# Mutating a minibinder against a TetR/AcrR family transcriptional regulator

The target is a TetR/AcrR family transcriptional regulator.

Target sequence: MRSVADDLTTRARIRDAAIVLFGRDGFSRATIRSVAAQAGVSPGLVIHHFGSKAALREACDQHVLRQTAGQGKEKADPEATRLLIQDYLDHPDHYASEITYIRRTLSDESEAGDAFFDAVVSQTEDILRSGIQAGTIRDVDDLRAVAVVIASNSLSLLMLGRHASRALGAPVTGPHGIGPEMLRKLTLPALDIYTHGLYADTRFLDAAREVLQTRKPEGSMPREPRNSRPGVA

Starting binder: MTKKEIKELGRRAMLAADRALQLYNRSNNSRDRFIAFRIENTGSKASIAIADGRLSPAELEALKAYLDRAEAALDEIEEKLQ

Modelled complex:
């Protein structure tokens, strides 16, 4: 008798093998046959569980997002954030395959990379929306654009972990150089920037607004009032 | 532990993982979601490791004790959702 548990174990084995193979070879070059070989199953069994290579990739994306970034409400909650940071500090190797998968997926100029980045942006947007609703994140004007900025900053550390560790004087350890000491050095400064901003006043914002917003047609409503002028470099 | 008992332990690990994922999706409590997320990952990997014959007798006993605690934690999470 085939059990539900046996089917779930086989499905998880195939998904985990796909995460490894997609991370190693990229989505375009990996095949259902190669995933099956990696998992020690037939190609037919892979199709039985997932239907297609695209559906398998989607399952990998959802698993990876859950394992590394959490989902919506978790990231908007300070307690959940604390628990995730603690888990990474204690067990960085738990995330190695997922980080490799993310790095490769984003490095590919492909539909898979596009879809994964879009999923991260959408998840970030949901996090921001939940945080605004909960009062832990202030209102923002362009939620989508802010989500893109945040997602891009977060993902860049996964791409640049060795460089960031070296520049911080931290040991280059952990998955792709993303070790506990780098995280200890970087976490509070990063949160401080998100909490307070970096610039002491609006001078840089005003300068950018002057260029990006003063190009309105003649006779338009006046542009948003400016609070200050850019500082002299 | 017999081969049959080891296979059943692997099935138990995967069922705990599946239950954990379902409770993760149902819960709005951030701590409970994190606990469920960790149980799902640990149980799934343990089931695969058992199927591959990669756990020592000591690791199998440790897994058995872990699953007792994990299932109790899932019971508590589910009770909050009742």
């Amino acid at each position: 008798m085939r059990s539900v548990a046996d089917d779930l174990t086989t499905r998880a084995r195939i998904r985990d093998a796909a995460i490894v193979l997609f991370g190693r070879d990229g989505f375009s070059r990996a095949t259902i046959r190669s995933v099956a070989a990696q998992a020690g199953v037939s190609p037919g069994l892979v199709i039985h569980h997932f239907g297609s290579k695209a559906a398998l990739r989607e399952a990998c994306d959802q698993h990876v997002l859950r394992q590394t970034a959490g989902q919506g409400k978790e990231k908007a909650d300070p307690e959940a954030t604390r628990l995730l940071i603690q888990d990474y500090l204690d067990h960085p190797d738990h995330y190695a395959s997922e980080i490799t998968y993310i790095r490769r997926t984003l490095s590919d100029e492909s539909e898979a990379g596009d879809a994964f980045f879009d999923a991260v942006v959408s998840q970030t947007e949901d996090i921001l929306r939940s945080g605004i609703q909960a009062g832990t994140i202030r209102d923002v004007d362009d939620l989508r654009a802010v989500a893109v900025v945040i997602a891009s900053n977060s993902l860049s550390l996964l791409m640049l972990g060795r460089h960031a560790s070296r520049a911080l004087g931290a040991p280059v350890t952990g998955p792709h150089g993303i070790g506990p000491e780098m995280l200890r050095k970087l976490t509070l400064p990063a949160l401080d920037i998100y909490t307070h901003g970096l610039y002491a006043d609006t001078r840089f914002l005003d300068a950018a607004r002057e260029v990006l917003q003063t190009r309105k047609p003649e006779g338009s409503m006046p542009r948003e009032p400016r609070n200050s002028r850019p500082g002299v470099a | 532990m017999t081969k049959k008992e080891i296979k059943e332990l692997g099935r138990r690990a995967m069922l705990a993982a599946d239950r954990a994922l379902q409770l993760y999706n149902r819960s709005n409590n951030s701590r409970d979601r994190f606990i469920a997320f960790r149980i799902e990952n640990t149980g799934s990997k343990a089931s695969i490791a058992i199927a591959d014959g990669r756990l020592s007798p000591a690791e199998l006993e440790a897994l058995k004790a872990y699953l007792d605690r994990a299932e109790a934690a899932l019971d508590e999470i589910e009770e909050k959702l009742q």

Every structure and binding outcome here is a computational prediction, and none has been measured in an assay.

## F37W

F37, on the binder's second helix, rests against target R66 and Q67. Does enlarging it to tryptophan help the binder engage the target?

No, predicted binding is about the same. W37 hydrogen-bonds to the backbone of target R66 and touches Q67 and Y95, while binder M14 loses contact with target A5. The gains and losses may cancel, and the starting design remains the running best.

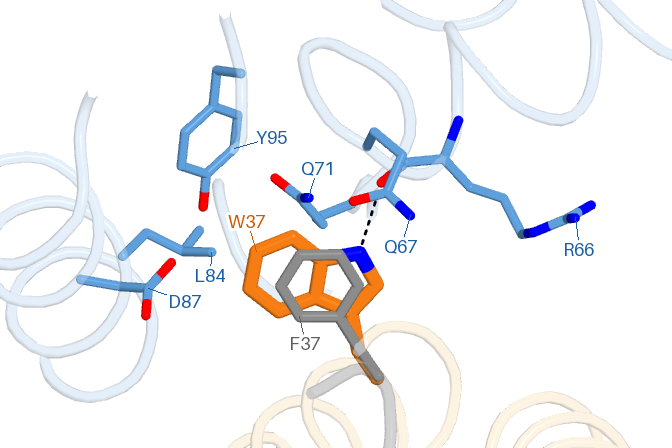
F37W near target R66, Q67 and Y95, with the old side chain in gray, the new one in orange and target residues in blue. Here and below, any dashes link polar atoms that lie close in one sampled model; the text counts only contacts that most of the models share.

## L21D

L21, on the binder's first helix, only grazes target R66. How does a candidate with aspartate here compare with the running best?

It is predicted to do far worse, and it cannot be placed on the target with confidence. A negative charge near arginine looks attractive, but leucine may support the binder's own packing, and aspartate is poor at forming helices. L21 stays.

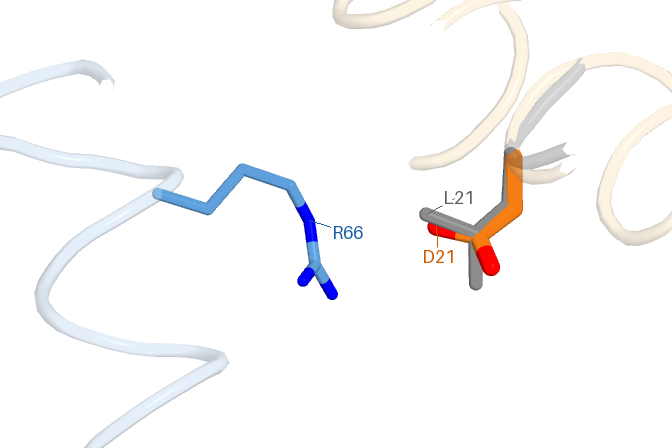
L21D laid onto the earlier design's pose, beside target R66.

## F34Y

Binder F34, on the second helix, lies against target L83 and L84. Would tyrosine make it bind any differently?

No, the prediction is essentially unchanged. Y34 keeps both leucine contacts, touches target D87 and hydrogen-bonds to the backbone of L83. The aromatic ring common to both residues probably does the useful work on this hydrophobic patch. F34 is kept.

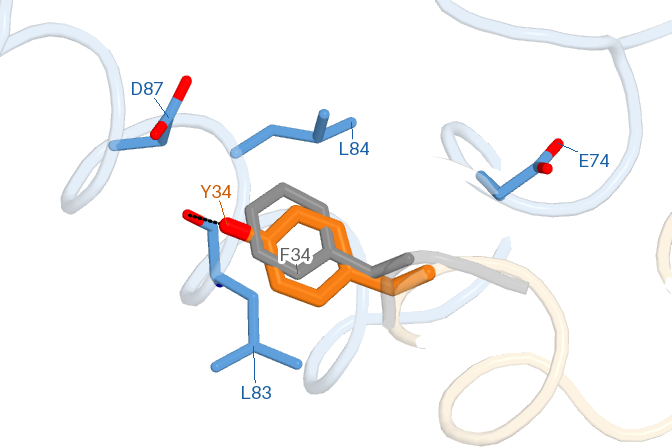
F34Y with target L83, L84 and D87.

## S47L

Further along the second helix, binder S47 hydrogen-bonds to target T9. Does changing it to leucine make a weaker binder?

Yes, a much weaker one is predicted, with no reliable bound arrangement. Leucine cannot make the side-chain hydrogen bond and may be too bulky for this spot. Serine remains.

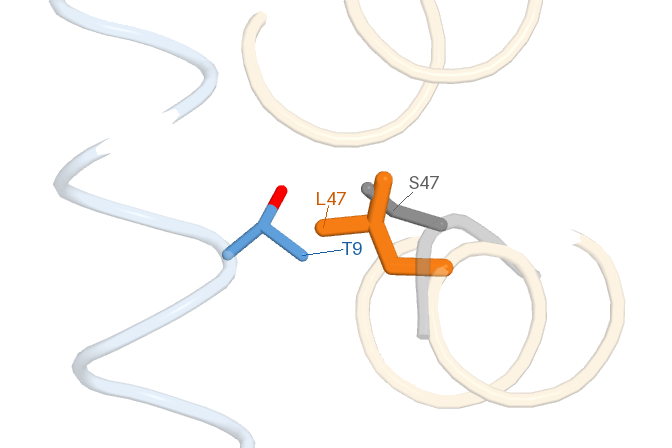
S47L overlaid on the earlier design's pose, next to target T9.

## E40K

Binder E40, midway along the second helix, makes only glancing contact with target R15 and R66. Does binding go down when it becomes lysine?

Yes, predicted binding drops sharply, and no convincing complex emerges. The likely cause is repulsion, since the mutation turns a negative charge positive beside two arginines. Even a residue with little direct contact can matter through its charge. E40 is retained.

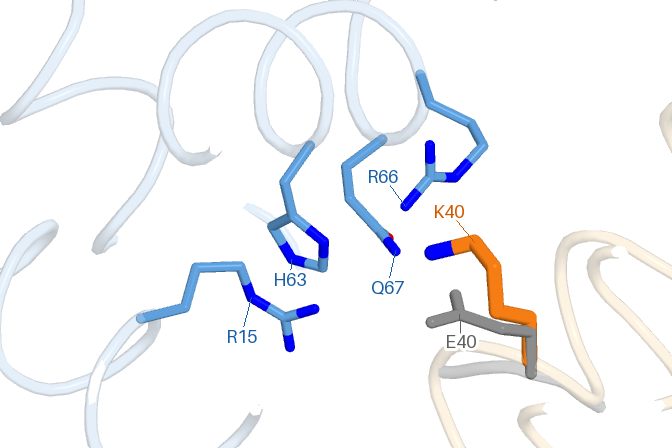
E40K placed on the earlier design's pose, among target R15, H63, R66 and Q67.

## R11H

On the first helix, binder R11 touches target A5 and forms a salt bridge with D6. What should we expect from histidine here?

Binding is predicted to improve, so R11H enters the running best. H11 sits against both target residues and trades the salt bridge for a hydrogen bond to D6. A compact ring may fit more comfortably than a long arginine, though the contacts do not settle the reason.

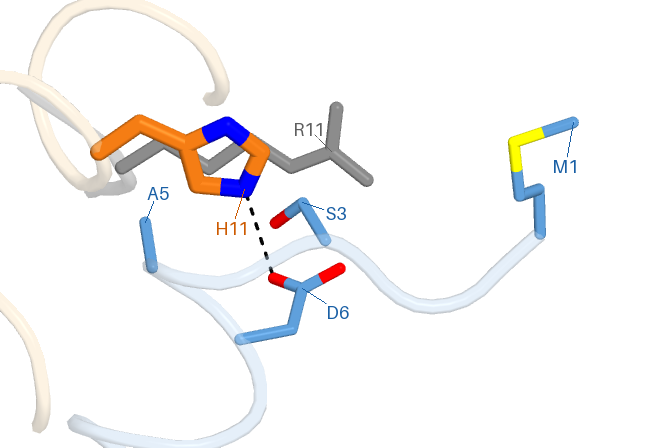
R11H beside target S3, A5 and D6.

## Y24Q and S30Y

Binder Y24, on the first helix, leans on target R66, while binder S30, early in the second, meets target D77. Is it beneficial to make them glutamine and tyrosine, respectively?

No, the pair is predicted to be detrimental and is dropped. Q24 hardly reaches target R66. Y30 contacts target K73, D77, I127 and S130, with hydrogen bonds to the last two. Elsewhere, binder E40 switches its salt bridge from target R15 to R66, and binder N41 loses its packing against target Q67. The lost packing may outweigh the additions, but neither mutation can be blamed alone.

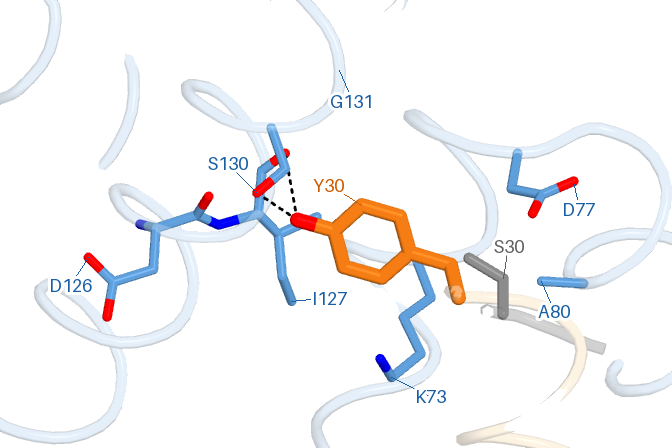
S30Y with target K73, D77, I127 and S130.

## M14E

Binder M14, on the first helix, nestles against target L8 and T9. How does glutamate measure up to the running best?

It falls far short in the prediction, leaving the binder's position uncertain. Methionine offers a flexible, nonpolar surface, whereas glutamate would probably have to shed water and bury its charge against a leucine. M14 stays.

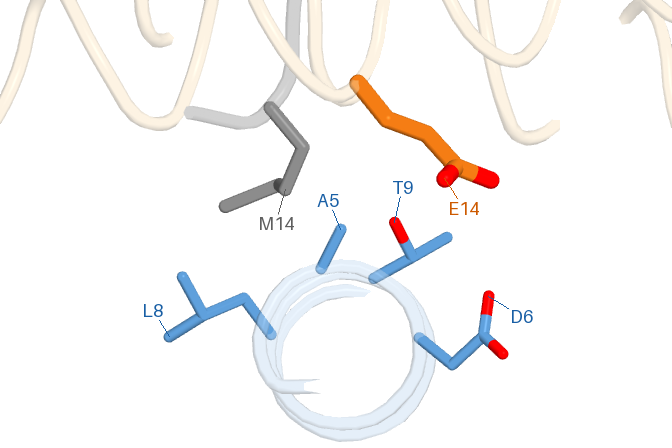
M14E near target A5, D6, L8 and T9.

## F37A

In the running best, the ring of binder F37 lies against target Q67. Would trimming it to alanine change binding?

Yes, the candidate is predicted to bind much more strongly and becomes the running best. A37 touches target R66, and its backbone hydrogen-bonds to Q67. Binder E40 gains a salt bridge with target R66 and a hydrogen bond to H63. Binder R31 now reaches target L83, although binder R38 stops packing against target D87.

Phenylalanine and tryptophan fare alike here, so both may crowd the interface. Alanine, which also favors helices, plausibly lets its neighbors settle against the target.

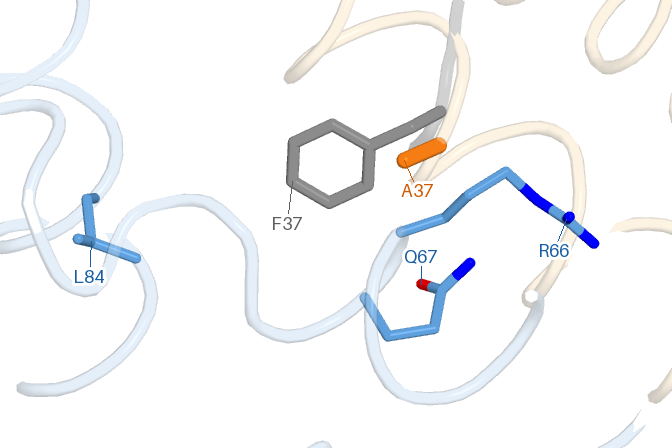
F37A with target R66, Q67 and L84.

## R31K

Binder R31, on the second helix, contacts target E79 and L83, forming a salt bridge with the glutamate. Does lysine make the binder weaker?

Not weaker, just equivalent in the prediction. K31 touches both residues without the salt bridge, and binder A37 loses contact with target R66. That bridge seems to contribute little. The running best is unchanged.

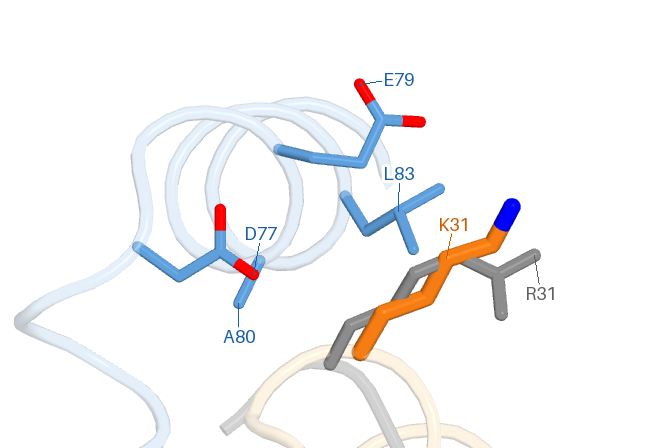
R31K beside target D77, E79 and L83.

## H11K

Back on the first helix, binder H11 touches target A5 and hydrogen-bonds to D6. Does binding fall with lysine in its place?

No, predicted binding stays level. K11 keeps the A5 contact but loses the hydrogen bond, while the backbone of binder R31 gains one to target D77. The bond to D6 thus appears dispensable, and the contacts do not explain why lysine matches histidine when arginine trails it in an earlier design. H11 is carried forward.

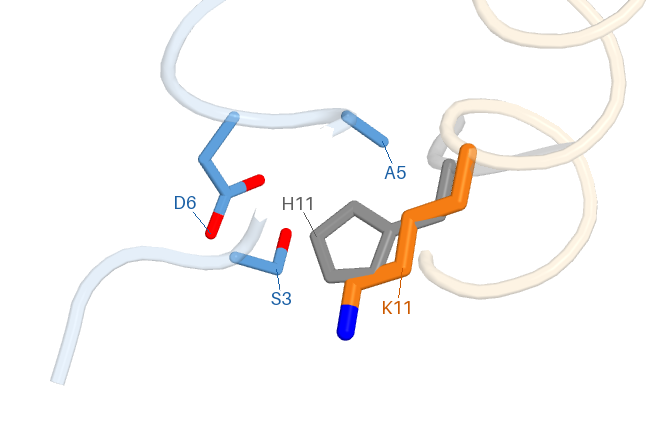
H11K near target S3, A5 and D6.

## S30G and R31K

At the start of the second helix, binder S30 touches target D77, and binder R31 pairs with target E79 and rests on L83. What is the expected result of glycine at 30 together with lysine at 31?

Predicted binding improves, and both mutations join the running best. Both residues hydrogen-bond to target D77 through their backbones, and K31 still touches E79 and L83. In the binder's loop, N28 gains a backbone-to-backbone hydrogen bond with target K73 and a contact with E74. Binder R33 also bonds to the backbone of target Q71.

Since R31K alone is neutral, the gain probably depends on glycine, by itself or together with lysine. Removing the side chain may let the target's loop draw closer.

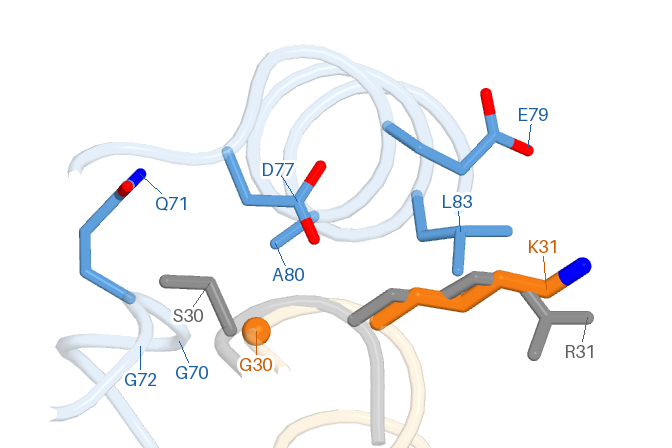
S30G and R31K with target Q71, D77, E79 and L83.

## S47D

Binder S47 still makes its hydrogen bond to target T9. Can aspartate be counted as an improvement?

No, it is predicted to weaken binding, so serine stays. D47 keeps a hydrogen bond to T9 and also presses against it, so the contacts alone do not explain the loss. Taken with S47L, the result suggests a site that prefers something small and uncharged.

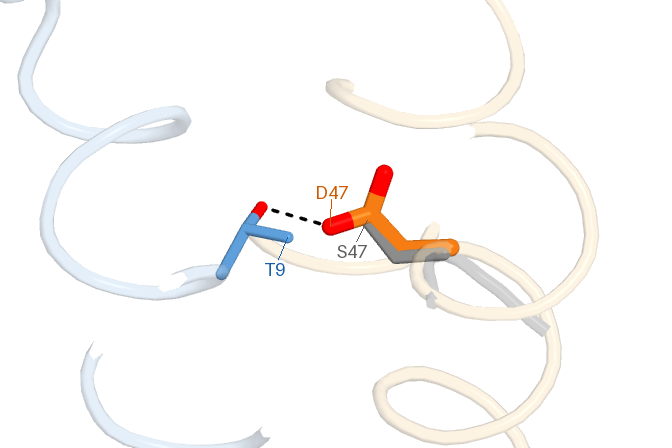
S47D next to target T9.

## A51E

Binder A51, late in the second helix, just brushes target R13. How does a candidate with glutamate compare?

It is predicted to match the running best, which keeps A51. E51 forms a salt bridge with target R13 and touches T9, but it also lies near the negative charge of D6. Binder R33 gains a contact with target Q71, while binder N28 loses its backbone bond to target K73. Attraction and repulsion may roughly balance.

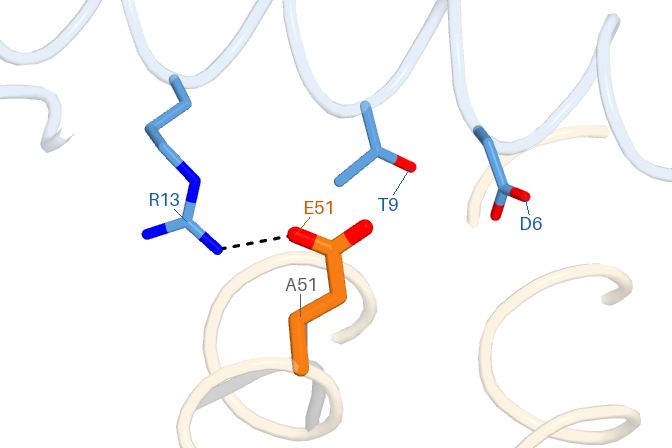
A51E among target D6, T9 and R13.

## I48S

Binder I48, on the second helix, sits against target A12 and R13. Would serine leave binding any different?

No, computed binding is much the same, and I48 remains. S48 gives up target A12 but still touches R13, adding hydrogen bonds to it through side chain and backbone. Binder N28 again loses its bond to target K73. The new polar contacts may make up for the lost hydrophobic surface.

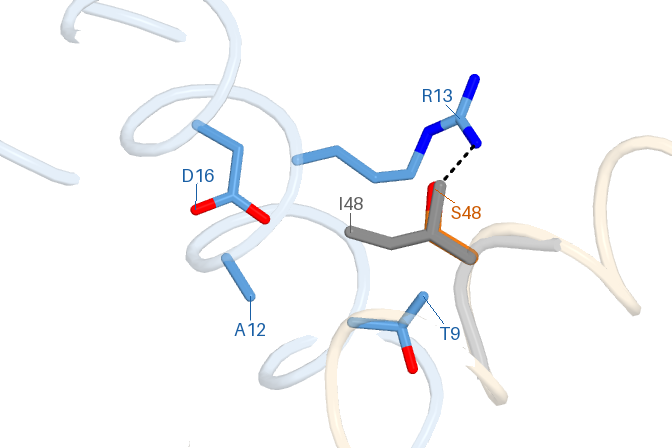
I48S with target A12, R13 and D16.

## What this target wants from a binder

The best design overall carries R11H, S30G, R31K and F37A. It is predicted to bind far better than the starting design, with a confidently modelled interface.

Final binder: MTKKEIKELGHRAMLAADRALQLYNRSNNGKDRFIAARIENTGSKASIAIADGRLSPAELEALKAYLDRAEAALDEIEEKLQ

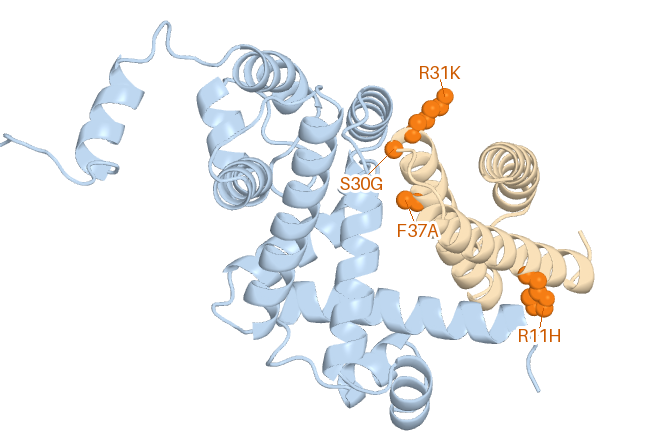
The whole final complex, with the target in pale blue, the binder in pale orange and side chains that differ from the start as orange spheres.

On the binder's first helix, the predictions favor nonpolar side chains at 14, against target L8 and T9, and at 21, near target R66. Histidine or lysine serves at 11, beside target A5 and D6.

On the second helix, they favor small residues in three places: alanine at 37 against target R66 and Q67, serine at 47 against target T9, and glycine at 30, tested alongside K31, by target D77. Binder E40 supplies a negative charge between target R15 and R66. Either phenylalanine or tyrosine at 34 covers target L83 and L84, while binder positions 31, 48 and 51 tolerate the alternatives tried. The modelled interface also includes salt bridges from binder R38, K45 and D52 to target D87, D16 and R13, respectively, though no candidate tests them.

The predictions argue against acidic residues at binder positions 14, 21 and 47, a positive charge at 40, bulk at 37 or 47, and the pairing of Y24Q with S30Y. Overall, they favor a close fit with well-matched charges over larger side chains that simply touch more of the target.